Biochemist: The target is a prealbumin-like fold domain-containing protein from Enterococcus faecalis: LTTNFADKIGYYTIENVALHGNLKLIKQDGYSKQRLAGAQFRWRDTVNGNTGVVTANANGEATLYNFSVNRIYEITEIKAPNGYILDRTVHKILLPANYAGKTYTFTKNNQAQKG

The starting antibody Fv, numbered sequentially along each chain, is: VH: QVQLQESGPGLVKPSETLSLTCTVSGGSISDDDYTWGWIRQPPGKGLEWIGSINDEGKTAYNPSLKSRVTISVDTSKNQFSLKMNSMTAADTAVYYCARLPFTFFGFIITYHEDPTDYWGQGTLVTVSS VL: QSALTQPPSVSGAPGQRVAISCTGSSAYTRYIFDAHWYQQLPRTAPKLLIYGEKKRPSGVPDRFSGSQSGTSASLVITGLQPEDEADYFCQSDDFLQQILVFGTGTKVTVL

Computed backbone of the complex, before any changes:
């Protein structure tokens, strides 16, 4: 709904401060919900085109830091966990201004390859 | 082939509650990468999204209607439902249920490759005293 | 509420090109405007025509095309045919309010 800019005094100060939040990705098996290491995700800033890659750790977690609020990022899996089918679905995320300094968690499931 | 069918009353008195059910056949709401929505269209006018729900029960609603709308899902019956309180003549419309070609919830929207939408035939709901 | 504004009607002769604009914005909001387009033939439910700004689902003729720049999207019909006479709606989302928005609709008339 609303952006949370500071009051008039805070408005003057905040014009010099960038607002950022974080995105935590959780990777798991779609059936068993077991956490899966090794998936890689590419993110893309849709305004300036900058990209980066993160890899899920042993607990199936990858954190993308410092996403600007009110800005849309694309996130795609570019490498599946070993033994899993790559899911090329595009996810778009916008963190609203009240997520500055906070982390939003998104869980993505993979389907195991058939025998 | 996935098919959707609206059921419910075609006539509602002013101030009463509309209840509609969408029954899904030929597919499953538990196939969970899509959003299931209710959309209405007053006669001769445009489409208005009412709200959407996924198989886990997460909802999103049109802010202009949110105070009087509830959408629910029953995956064991392969149905999702709309309740809208305090109906007025302005709510007279064709009501559609649909499987929308994308999924969103929270701050994320998901785009599938080669998506397919499915719509019910629509049911006219008249609000008349 | 965010609105997607379309012209109420456009017309063209058979074989001609028509374009339908869809404009959404708020001066203070930013969101990805991946427009989708629906065709609604008389007395039928809408049907997806264009998704992800420019992609066509299987079965949609290539005379239908979409494009997008900033918060504006366009649907173009080339080689206009009588069966294209229908209502056309753009649809997108308002990420800040987490709502789904349909455009105001455009009636295409084939002269």
């Amino acid at each position: 709904l609303t952006t949370n800019f500071a009051d008039k005094i805070g408005y003057y100060t905040i014009e010099n401060v960038a607002l950022h939040g974080n995105l935590k990705l959780i990777k798991q098996d779609g059936y068993s919900k077991q956490r899966l290491a090794g998936a890689q995700f590419r993110w893309r800033d849709t305004v300036n085109g900058n990209t980066g890659v993160v890899t899920a750790n042993a607990n199936g977690e990858a954190t993308l830091y410092n996403f600007s609020v009110n800005r849309i990022y694309e996130i795609t899996e570019i490498k599946a966990p070993n033994g899993y089918i790559l899911d090329r679905t595009v996810h778009k995320i916008l963190l609203p201004a009240n997520y500055a300094g906070k982390t939003y968690t998104f869980t993505k499931n993979n389907q195991a390859q058939k025998g | 082939q996935v098919q959707l069918q609206e059921s419910g009353p075609g006539l509602v008195k002013p101030s009463e509650t509309l209840s509609l059910t969408c029954t899904v056949s030929g597919g499953s709401i538990s196939d969970d990468d899509y959003t299931w929505g209710w959309i209405r269209q007053p006669p001769g006018k445009g489409l208005e999204w009412i709200g959407s729900i996924n198989d886990e029960g997460k909802t999103a609603y049109n802010p202009s209607l949110k105070s009087r709308v509830t959408i629910s899902v029953d995956t064991s019956k392969n149905q999702f439902s709309l309740k809208m309180n305090s109906m007025t003549a302005a709510d007279t419309a064709v009501y559609y249920c649909a499987r929308l070609p994308f999924t969103f919830f929270g701050f994320i929207i998901t785009y599938h490759e080669d998506p397919t939408d499915y719509w019910g035939q629509g049911t006219l709901v008249t609000v008349s005293s | 509420q965010s609105a997607l504004t379309q012209p109420p009607s456009v017309s063209g002769a058979p074989g001609q090109r028509v374009a339908i604009s869809c404009t959404g914005s708020s001066a203070y909001t930013r969101y990805i405007f991946d427009a989708h387009w629906y065709q609604q033939l008389p007395r039928t439910a809408p049907k997806l025509l264009i998704y992800g700004e420019k992609k066509r689902p299987s079965g949609v003729p290539d005379r239908f095309s979409g494009s997008q720049s900033g918060t504006s999207a366009s649907l173009v019909i080339t080689g206009l045919q009588p069966e294209d006479e229908a209502d056309y709606f753009c649809q997108s989302d308002d990420f800040l309010q987490q709502i789904l928005v349909f455009g105001t609709g455009t009636k295409v008339t084939v002269l």

Structural biologist: The structures and binding effects are all model predictions, so experiments might show something different.

Biochemist: Hypothetically, would light-chain Lys55Arg make binding worse or better?

Structural biologist: Better, by prediction, so it becomes the incumbent. Neither residue makes steady contact with the target from this CDR-L2 position, so the contacts don't explain the gain.

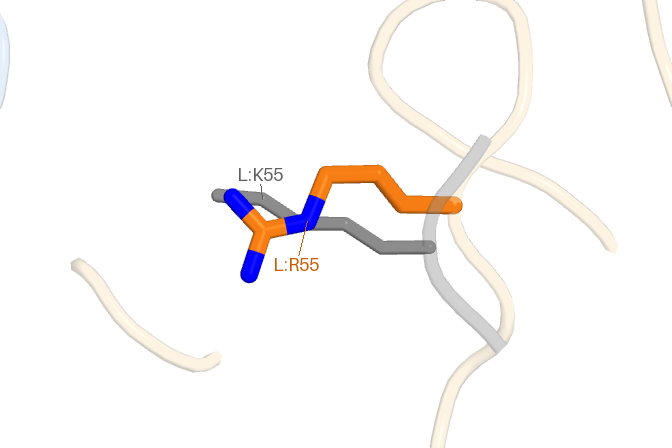
Light-chain Lys55Arg, with no target residue near enough to draw; close-ups show old side chains gray, new ones orange and target residues blue. These views use one predicted model apiece and draw its polar contacts as dashes; the description keeps to bonds found in a majority of the models.

Biochemist: What happens with heavy-chain Asp55Asn + light-chain Leu96Phe?

Structural biologist: Binding is predicted to deteriorate, and the incumbent stays. Heavy-chain position 55, in CDR-H2, has no lasting target contact either way. In CDR-L3, leucine rests against target Pro96, whereas phenylalanine meets target Leu94. Losing the proline contact may matter, but neither mutation is isolated.

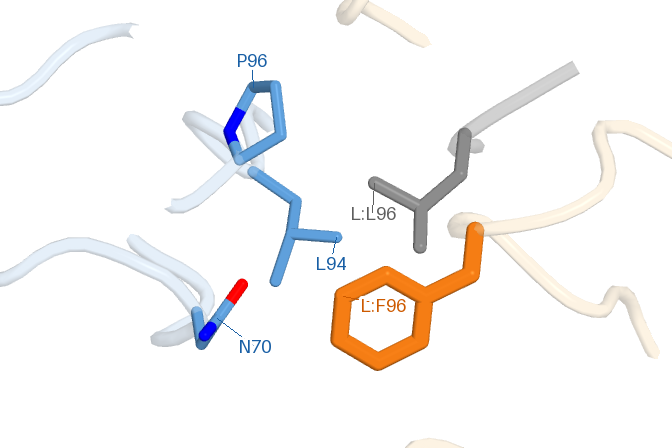
Light-chain Leu96Phe with target Asn70, Leu94 and Pro96.

Biochemist: Where does heavy-chain Ile109Gly + Glu113Lys land relative to the incumbent?

Structural biologist: Far below it in predicted binding, although both CDR-H3 positions keep their contacts: a backbone hydrogen bond from 109 to target Lys92, and packing of 113 against target Arg88. Glycine may make the loop too flexible, and lysine puts a positive charge beside another.

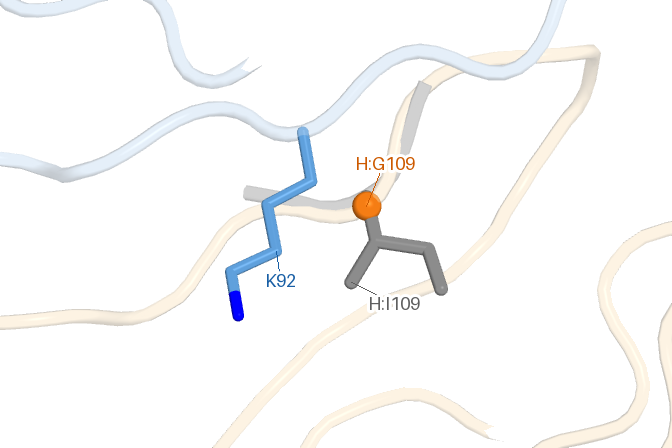
Heavy-chain Ile109Gly with target Lys92.

Biochemist: Could heavy-chain Phe107Tyr + light-chain Tyr31Asn boost affinity?

Structural biologist: No, predicted binding stays level, and neither is kept. Like phenylalanine, tyrosine in CDR-H3 forms a backbone hydrogen bond with target Leu94 and lies against target Pro96, Tyr99 and Tyr104. In CDR-L1, Tyr31 only grazes target Asn70 and Leu94, while asparagine contacts target Arg71 and bonds to the Ile72 backbone. Light-chain Ile32 and Phe95 also gain contacts, without net benefit.

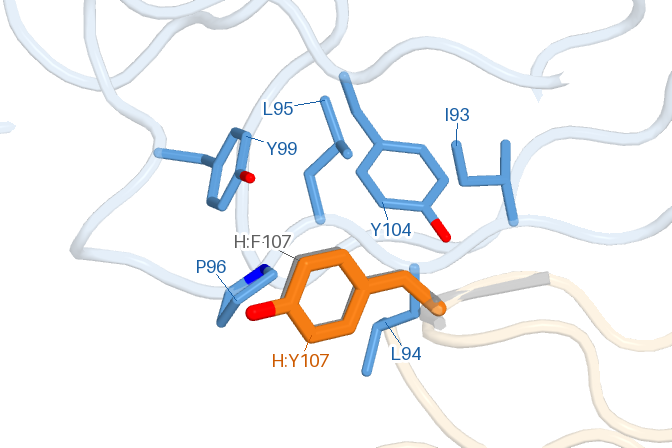
Heavy-chain Phe107Tyr with target Leu94, Pro96, Tyr99 and Tyr104.

Biochemist: Would heavy-chain Phe107Ile strengthen the grip?

Structural biologist: No, the modelled grip weakens greatly, so it is dropped. Isoleucine touches target Leu95, Pro96 and Tyr104, but loses Tyr99 and the backbone bond to Leu94. The pose shifts, and heavy-chain Thr110 loses its hydrogen bond to target His91. Hydrophobicity alone seems insufficient: a shorter, beta-branched side chain apparently fits this patch poorly.

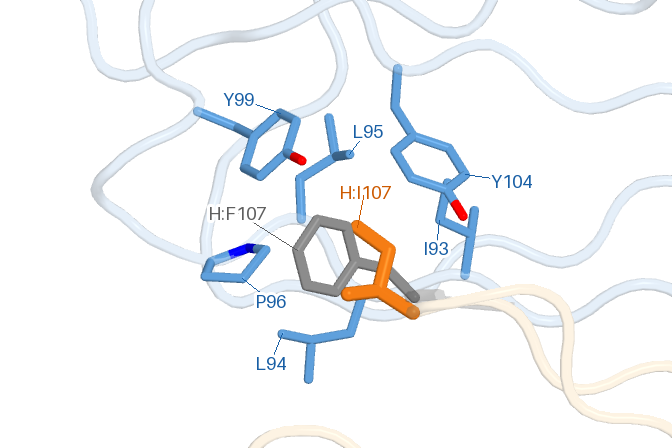
Heavy-chain Phe107Ile with target Leu94, Leu95, Pro96, Tyr99 and Tyr104.

Biochemist: Would heavy-chain Thr35Ser + light-chain Phe95Ile bind worse or better?

Structural biologist: Better, the prediction says, and both join Arg55 of the light chain in the incumbent. Heavy-chain position 35, in CDR-H1, makes no steady target contact before or after. In CDR-L3, isoleucine meets target Leu94 just as phenylalanine does. That contact evidently needs no ring, but the source of the gain is unclear.

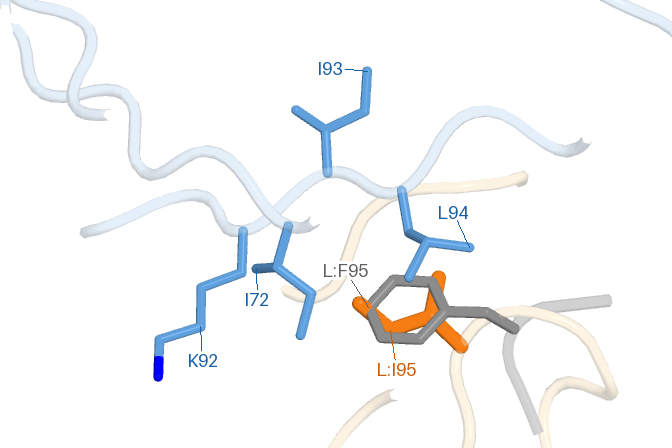
Light-chain Phe95Ile with target Ile72, Lys92, Ile93 and Leu94.

Biochemist: What happens when the binder carries heavy-chain Thr110Tyr + light-chain Leu96Arg?

Structural biologist: Predicted binding deteriorates, so the incumbent stands. Threonine touches target Thr89 and His91 and hydrogen-bonds to the histidine. Tyrosine extends the packing to target Phe106 and Lys108 but gives up that bond. Arginine loses the leucine's contacts with target Leu94 and Pro96, a nonpolar surface that offers a charge little. Either loss could be responsible.

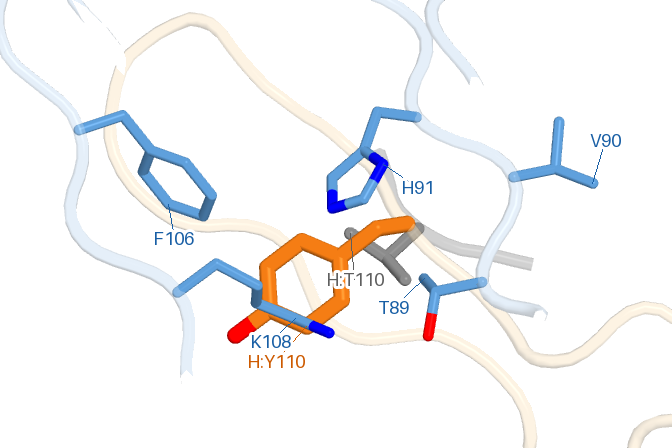
Heavy-chain Thr110Tyr with target Thr89, His91, Phe106 and Lys108.

Biochemist: Where does heavy-chain Phe107Glu + light-chain Asp34Glu land?

Structural biologist: Far below the incumbent in the predictions, and it is discarded. No reliable binding arrangement emerges, so I can't describe new contacts. Glutamate at 107 would bring a charge to the patch around target Pro96 and Tyr99. Lengthening Asp34, in CDR-L1, might also disturb its salt bridge with target Lys92.

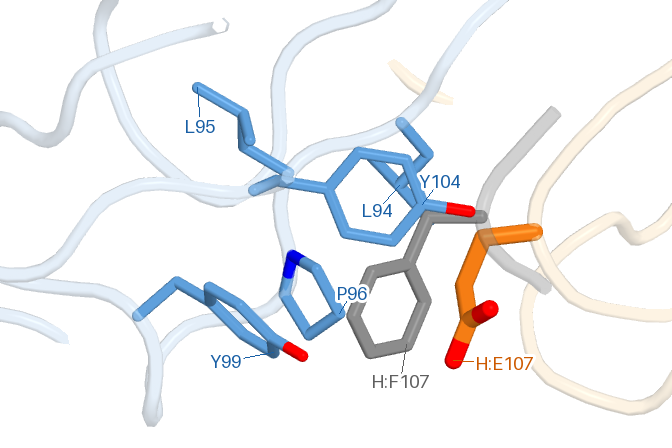
Heavy-chain Phe107Glu with target Leu94, Pro96, Tyr99 and Tyr104.

Biochemist: Could heavy-chain Phe107Asn boost affinity?

Structural biologist: No, it is predicted to reduce binding, and phenylalanine stays. Asparagine keeps the backbone bond to target Leu94 and adds hydrogen bonds to that backbone and to target Tyr104. However, it misses target Tyr99, the pose moves, and light-chain Leu96 leaves target Pro96. I infer that the polar bonds cannot replace the ring's broad nonpolar coverage.

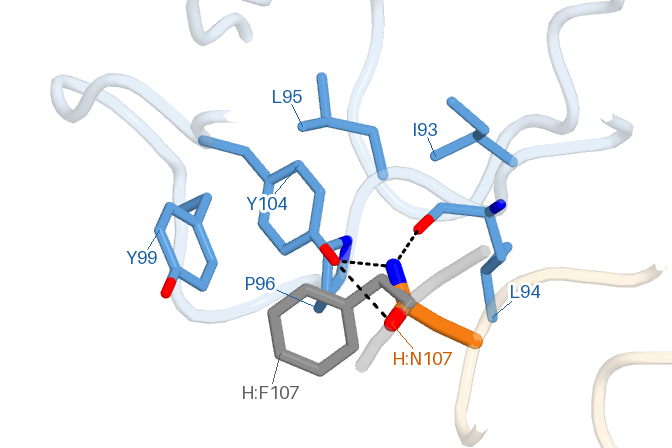
Heavy-chain Phe107Asn with target Leu94, Pro96, Tyr99 and Tyr104.

Biochemist: Would heavy-chain Thr110Ser + light-chain Leu96Tyr tighten the grip?

Structural biologist: No, computed binding stays roughly where it was, and neither carries forward. Serine preserves the hydrogen bond to target His91 but loses threonine's packing. Tyrosine still covers target Leu94 and Pro96 and adds a hydrogen bond to target Asn70. Both may be tolerated, or a gain may offset a loss.

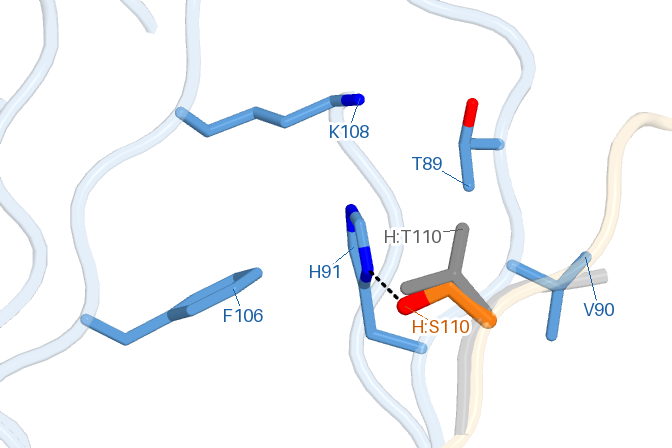
Heavy-chain Thr110Ser with target Thr89 and His91.

Biochemist: Hypothetically, would heavy-chain Ile108Met + Tyr111Gln make binding worse or better?

Structural biologist: Much worse, as modelled, so the incumbent remains. Methionine touches the same target residues as isoleucine: His91, Ile93, Tyr104 and Phe106. Glutamine retains the backbone bond to target Val90 but loses tyrosine's contact with target Lys92. Further along CDR-H3, His112 leaves target Thr89 and Glu113 loses a salt bridge to target Arg88. The more flexible side chains may hold the loop less firmly.

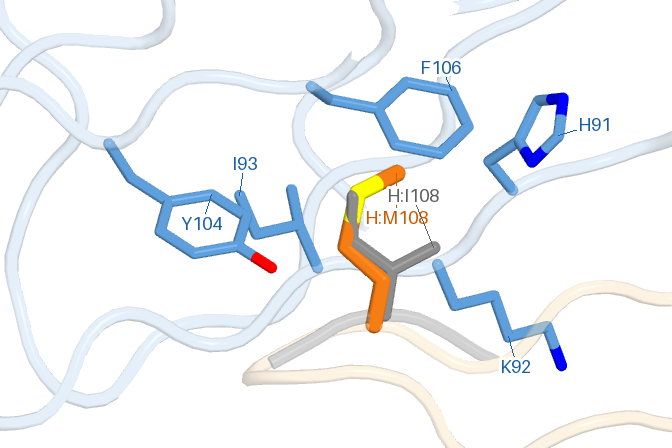
Heavy-chain Ile108Met with target His91, Ile93, Tyr104 and Phe106.

Biochemist: What happens with heavy-chain Glu113Pro + light-chain Tyr31Arg?

Structural biologist: Binding is expected to improve, and both enter the incumbent. Proline still lies against target Arg88, though the salt bridge is gone. Light-chain Tyr31, which in this background contacts target Tyr11 and Asn70, becomes an arginine that merely brushes target Asn70 and Ile72. The contacts don't account for the improvement. Proline might stiffen CDR-H3 usefully, but neither mutation can take the credit alone.

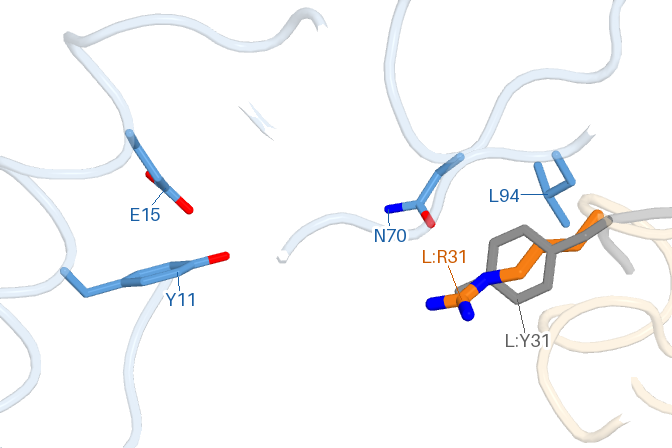
Light-chain Tyr31Arg with target Tyr11, Glu15, Asn70 and Leu94.

Biochemist: Where does heavy-chain Asp33Asn + Gly106Asp land?

Structural biologist: On par in predicted binding, leaving the incumbent unchanged. In CDR-H1, Asp33 touches target Thr89 and forms a salt bridge with target Lys108, but sits near the like charge of target Asp87. Asparagine removes that repulsion and keeps a hydrogen bond to the lysine, plausibly an even trade. In CDR-H3, glycine hardly reaches target Tyr104, while aspartate contacts it and hydrogen-bonds to it.

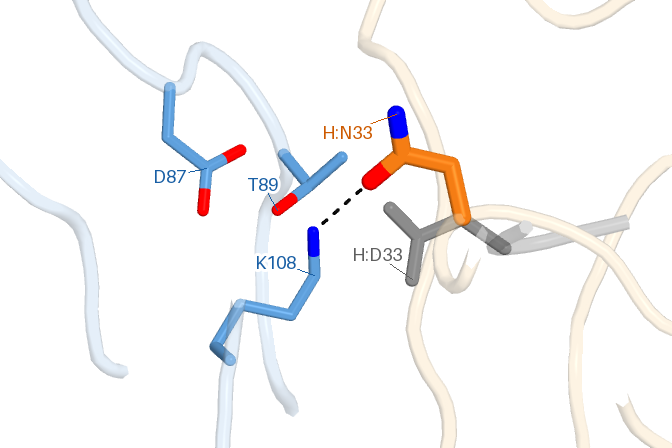
Heavy-chain Asp33Asn with target Asp87, Thr89 and Lys108.

Biochemist: Could heavy-chain Ile108Phe + Tyr111Asp boost affinity?

Structural biologist: No, computed binding falls sharply, and both are dropped. Phenylalanine keeps isoleucine's partners and also reaches target Leu23. Aspartate keeps the backbone bond to target Val90 and gains a salt bridge with target Lys92, but loses tyrosine's packing against Val90. Heavy-chain Asp33 also loses its bridge to target Lys108. As in round 11, losing the tyrosine ring or isoleucine's particular shape may be costly, whatever contacts replace them.

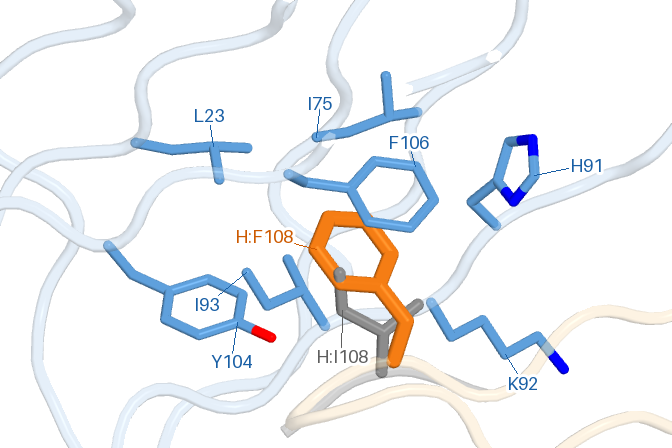
Heavy-chain Ile108Phe with target Leu23, His91, Ile93, Tyr104 and Phe106.

Biochemist: Would heavy-chain Phe107Met + light-chain Phe33Tyr strengthen the grip?

Structural biologist: No, expected binding is about the same, so the incumbent holds. Methionine preserves the backbone bond to target Leu94 and the contacts with target Pro96, Tyr99 and Tyr104. This suggests that reach matters more than aromaticity. In CDR-L1, Phe33 has no steady partner, while tyrosine meets target Ile72.

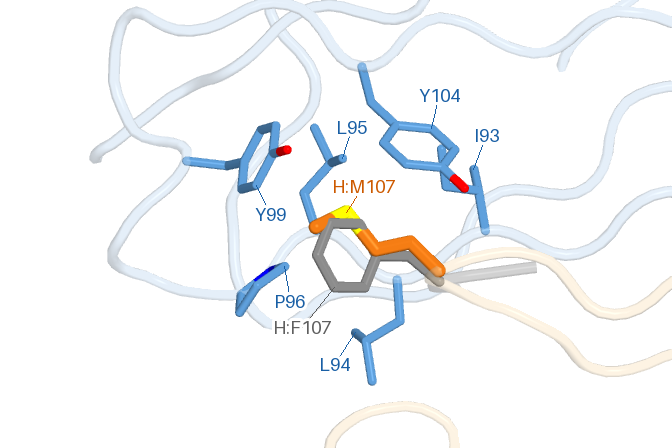
Heavy-chain Phe107Met with target Leu94, Pro96, Tyr99 and Tyr104.

Biochemist: Would heavy-chain Phe105Ile + Phe107Ser bind worse or better?

Structural biologist: Far worse, by prediction, with no dependable pose, and neither is kept. In the incumbent, Phe105 only skims target Tyr104, while Phe107 spans target Pro96, Tyr99 and Tyr104. Small, polar serine is the likelier cause, given the other results at 107, though it isn't isolated.

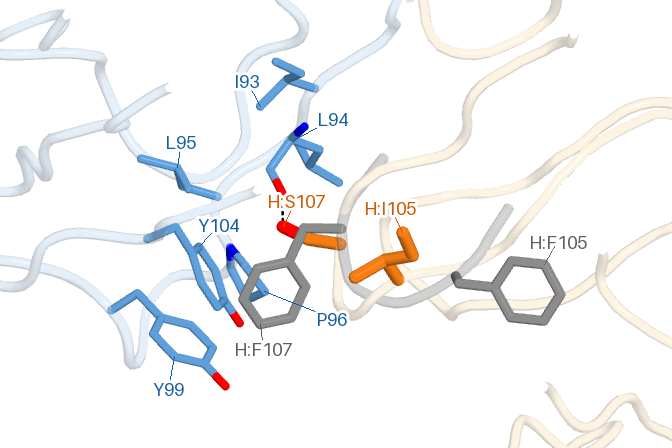
Heavy-chain Phe105Ile + Phe107Ser with target Leu94, Pro96, Tyr99 and Tyr104.

Biochemist: Which design comes out best overall?

Structural biologist: The round 12 incumbent, carrying heavy-chain Thr35Ser + Glu113Pro and light-chain Tyr31Arg + Lys55Arg + Phe95Ile. It is predicted to bind far better than the start, with a confidently modelled interface. Its sequence is: VH: QVQLQESGPGLVKPSETLSLTCTVSGGSISDDDYSWGWIRQPPGKGLEWIGSINDEGKTAYNPSLKSRVTISVDTSKNQFSLKMNSMTAADTAVYYCARLPFTFFGFIITYHPDPTDYWGQGTLVTVSS VL: QSALTQPPSVSGAPGQRVAISCTGSSAYTRRIFDAHWYQQLPRTAPKLLIYGEKRRPSGVPDRFSGSQSGTSASLVITGLQPEDEADYFCQSDDILQQILVFGTGTKVTVL

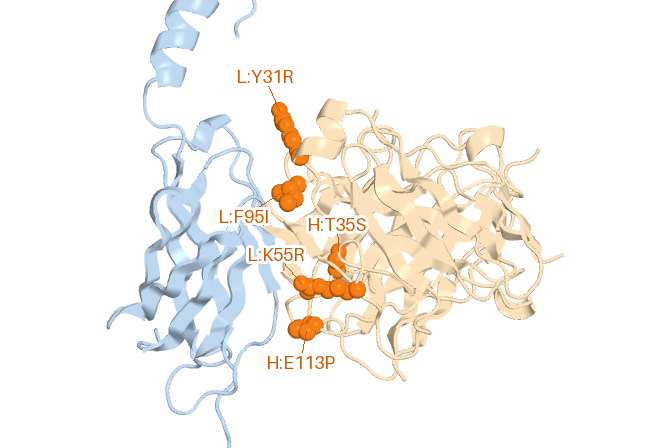
The whole final complex, target pale blue and binder pale orange, with side chains that differ from the start as orange spheres.

Biochemist: So what does this target want from a binder?

Structural biologist: The predictions favor a CDR-H3 running alongside the target's strand, with heavy-chain positions 107, 109 and 111 making backbone hydrogen bonds to target Leu94, Lys92 and Val90. Position 107 does best with a long, largely nonpolar side chain that reaches target Tyr99: phenylalanine, or apparently tyrosine or methionine. They also favor keeping heavy-chain Ile108 against target Ile93, Tyr104 and Phe106, along with Ile109, Tyr111 and a small hydroxyl side chain at 110 for target His91, though that evidence comes from paired mutations.

Around this core, the favored design has light-chain Asp34 paired with target Lys92, and light-chain Ile95 and Leu96 covering target Leu94 and Pro96. The predictions argue against short, beta-branched or charged residues at heavy-chain 107, and suggest caution with glycine at heavy-chain 109 or arginine at light-chain 96. Extra hydrogen bonds and salt bridges are no guarantee: the predicted gains all come from rounds that leave heavy-chain residues 107 to 111 intact.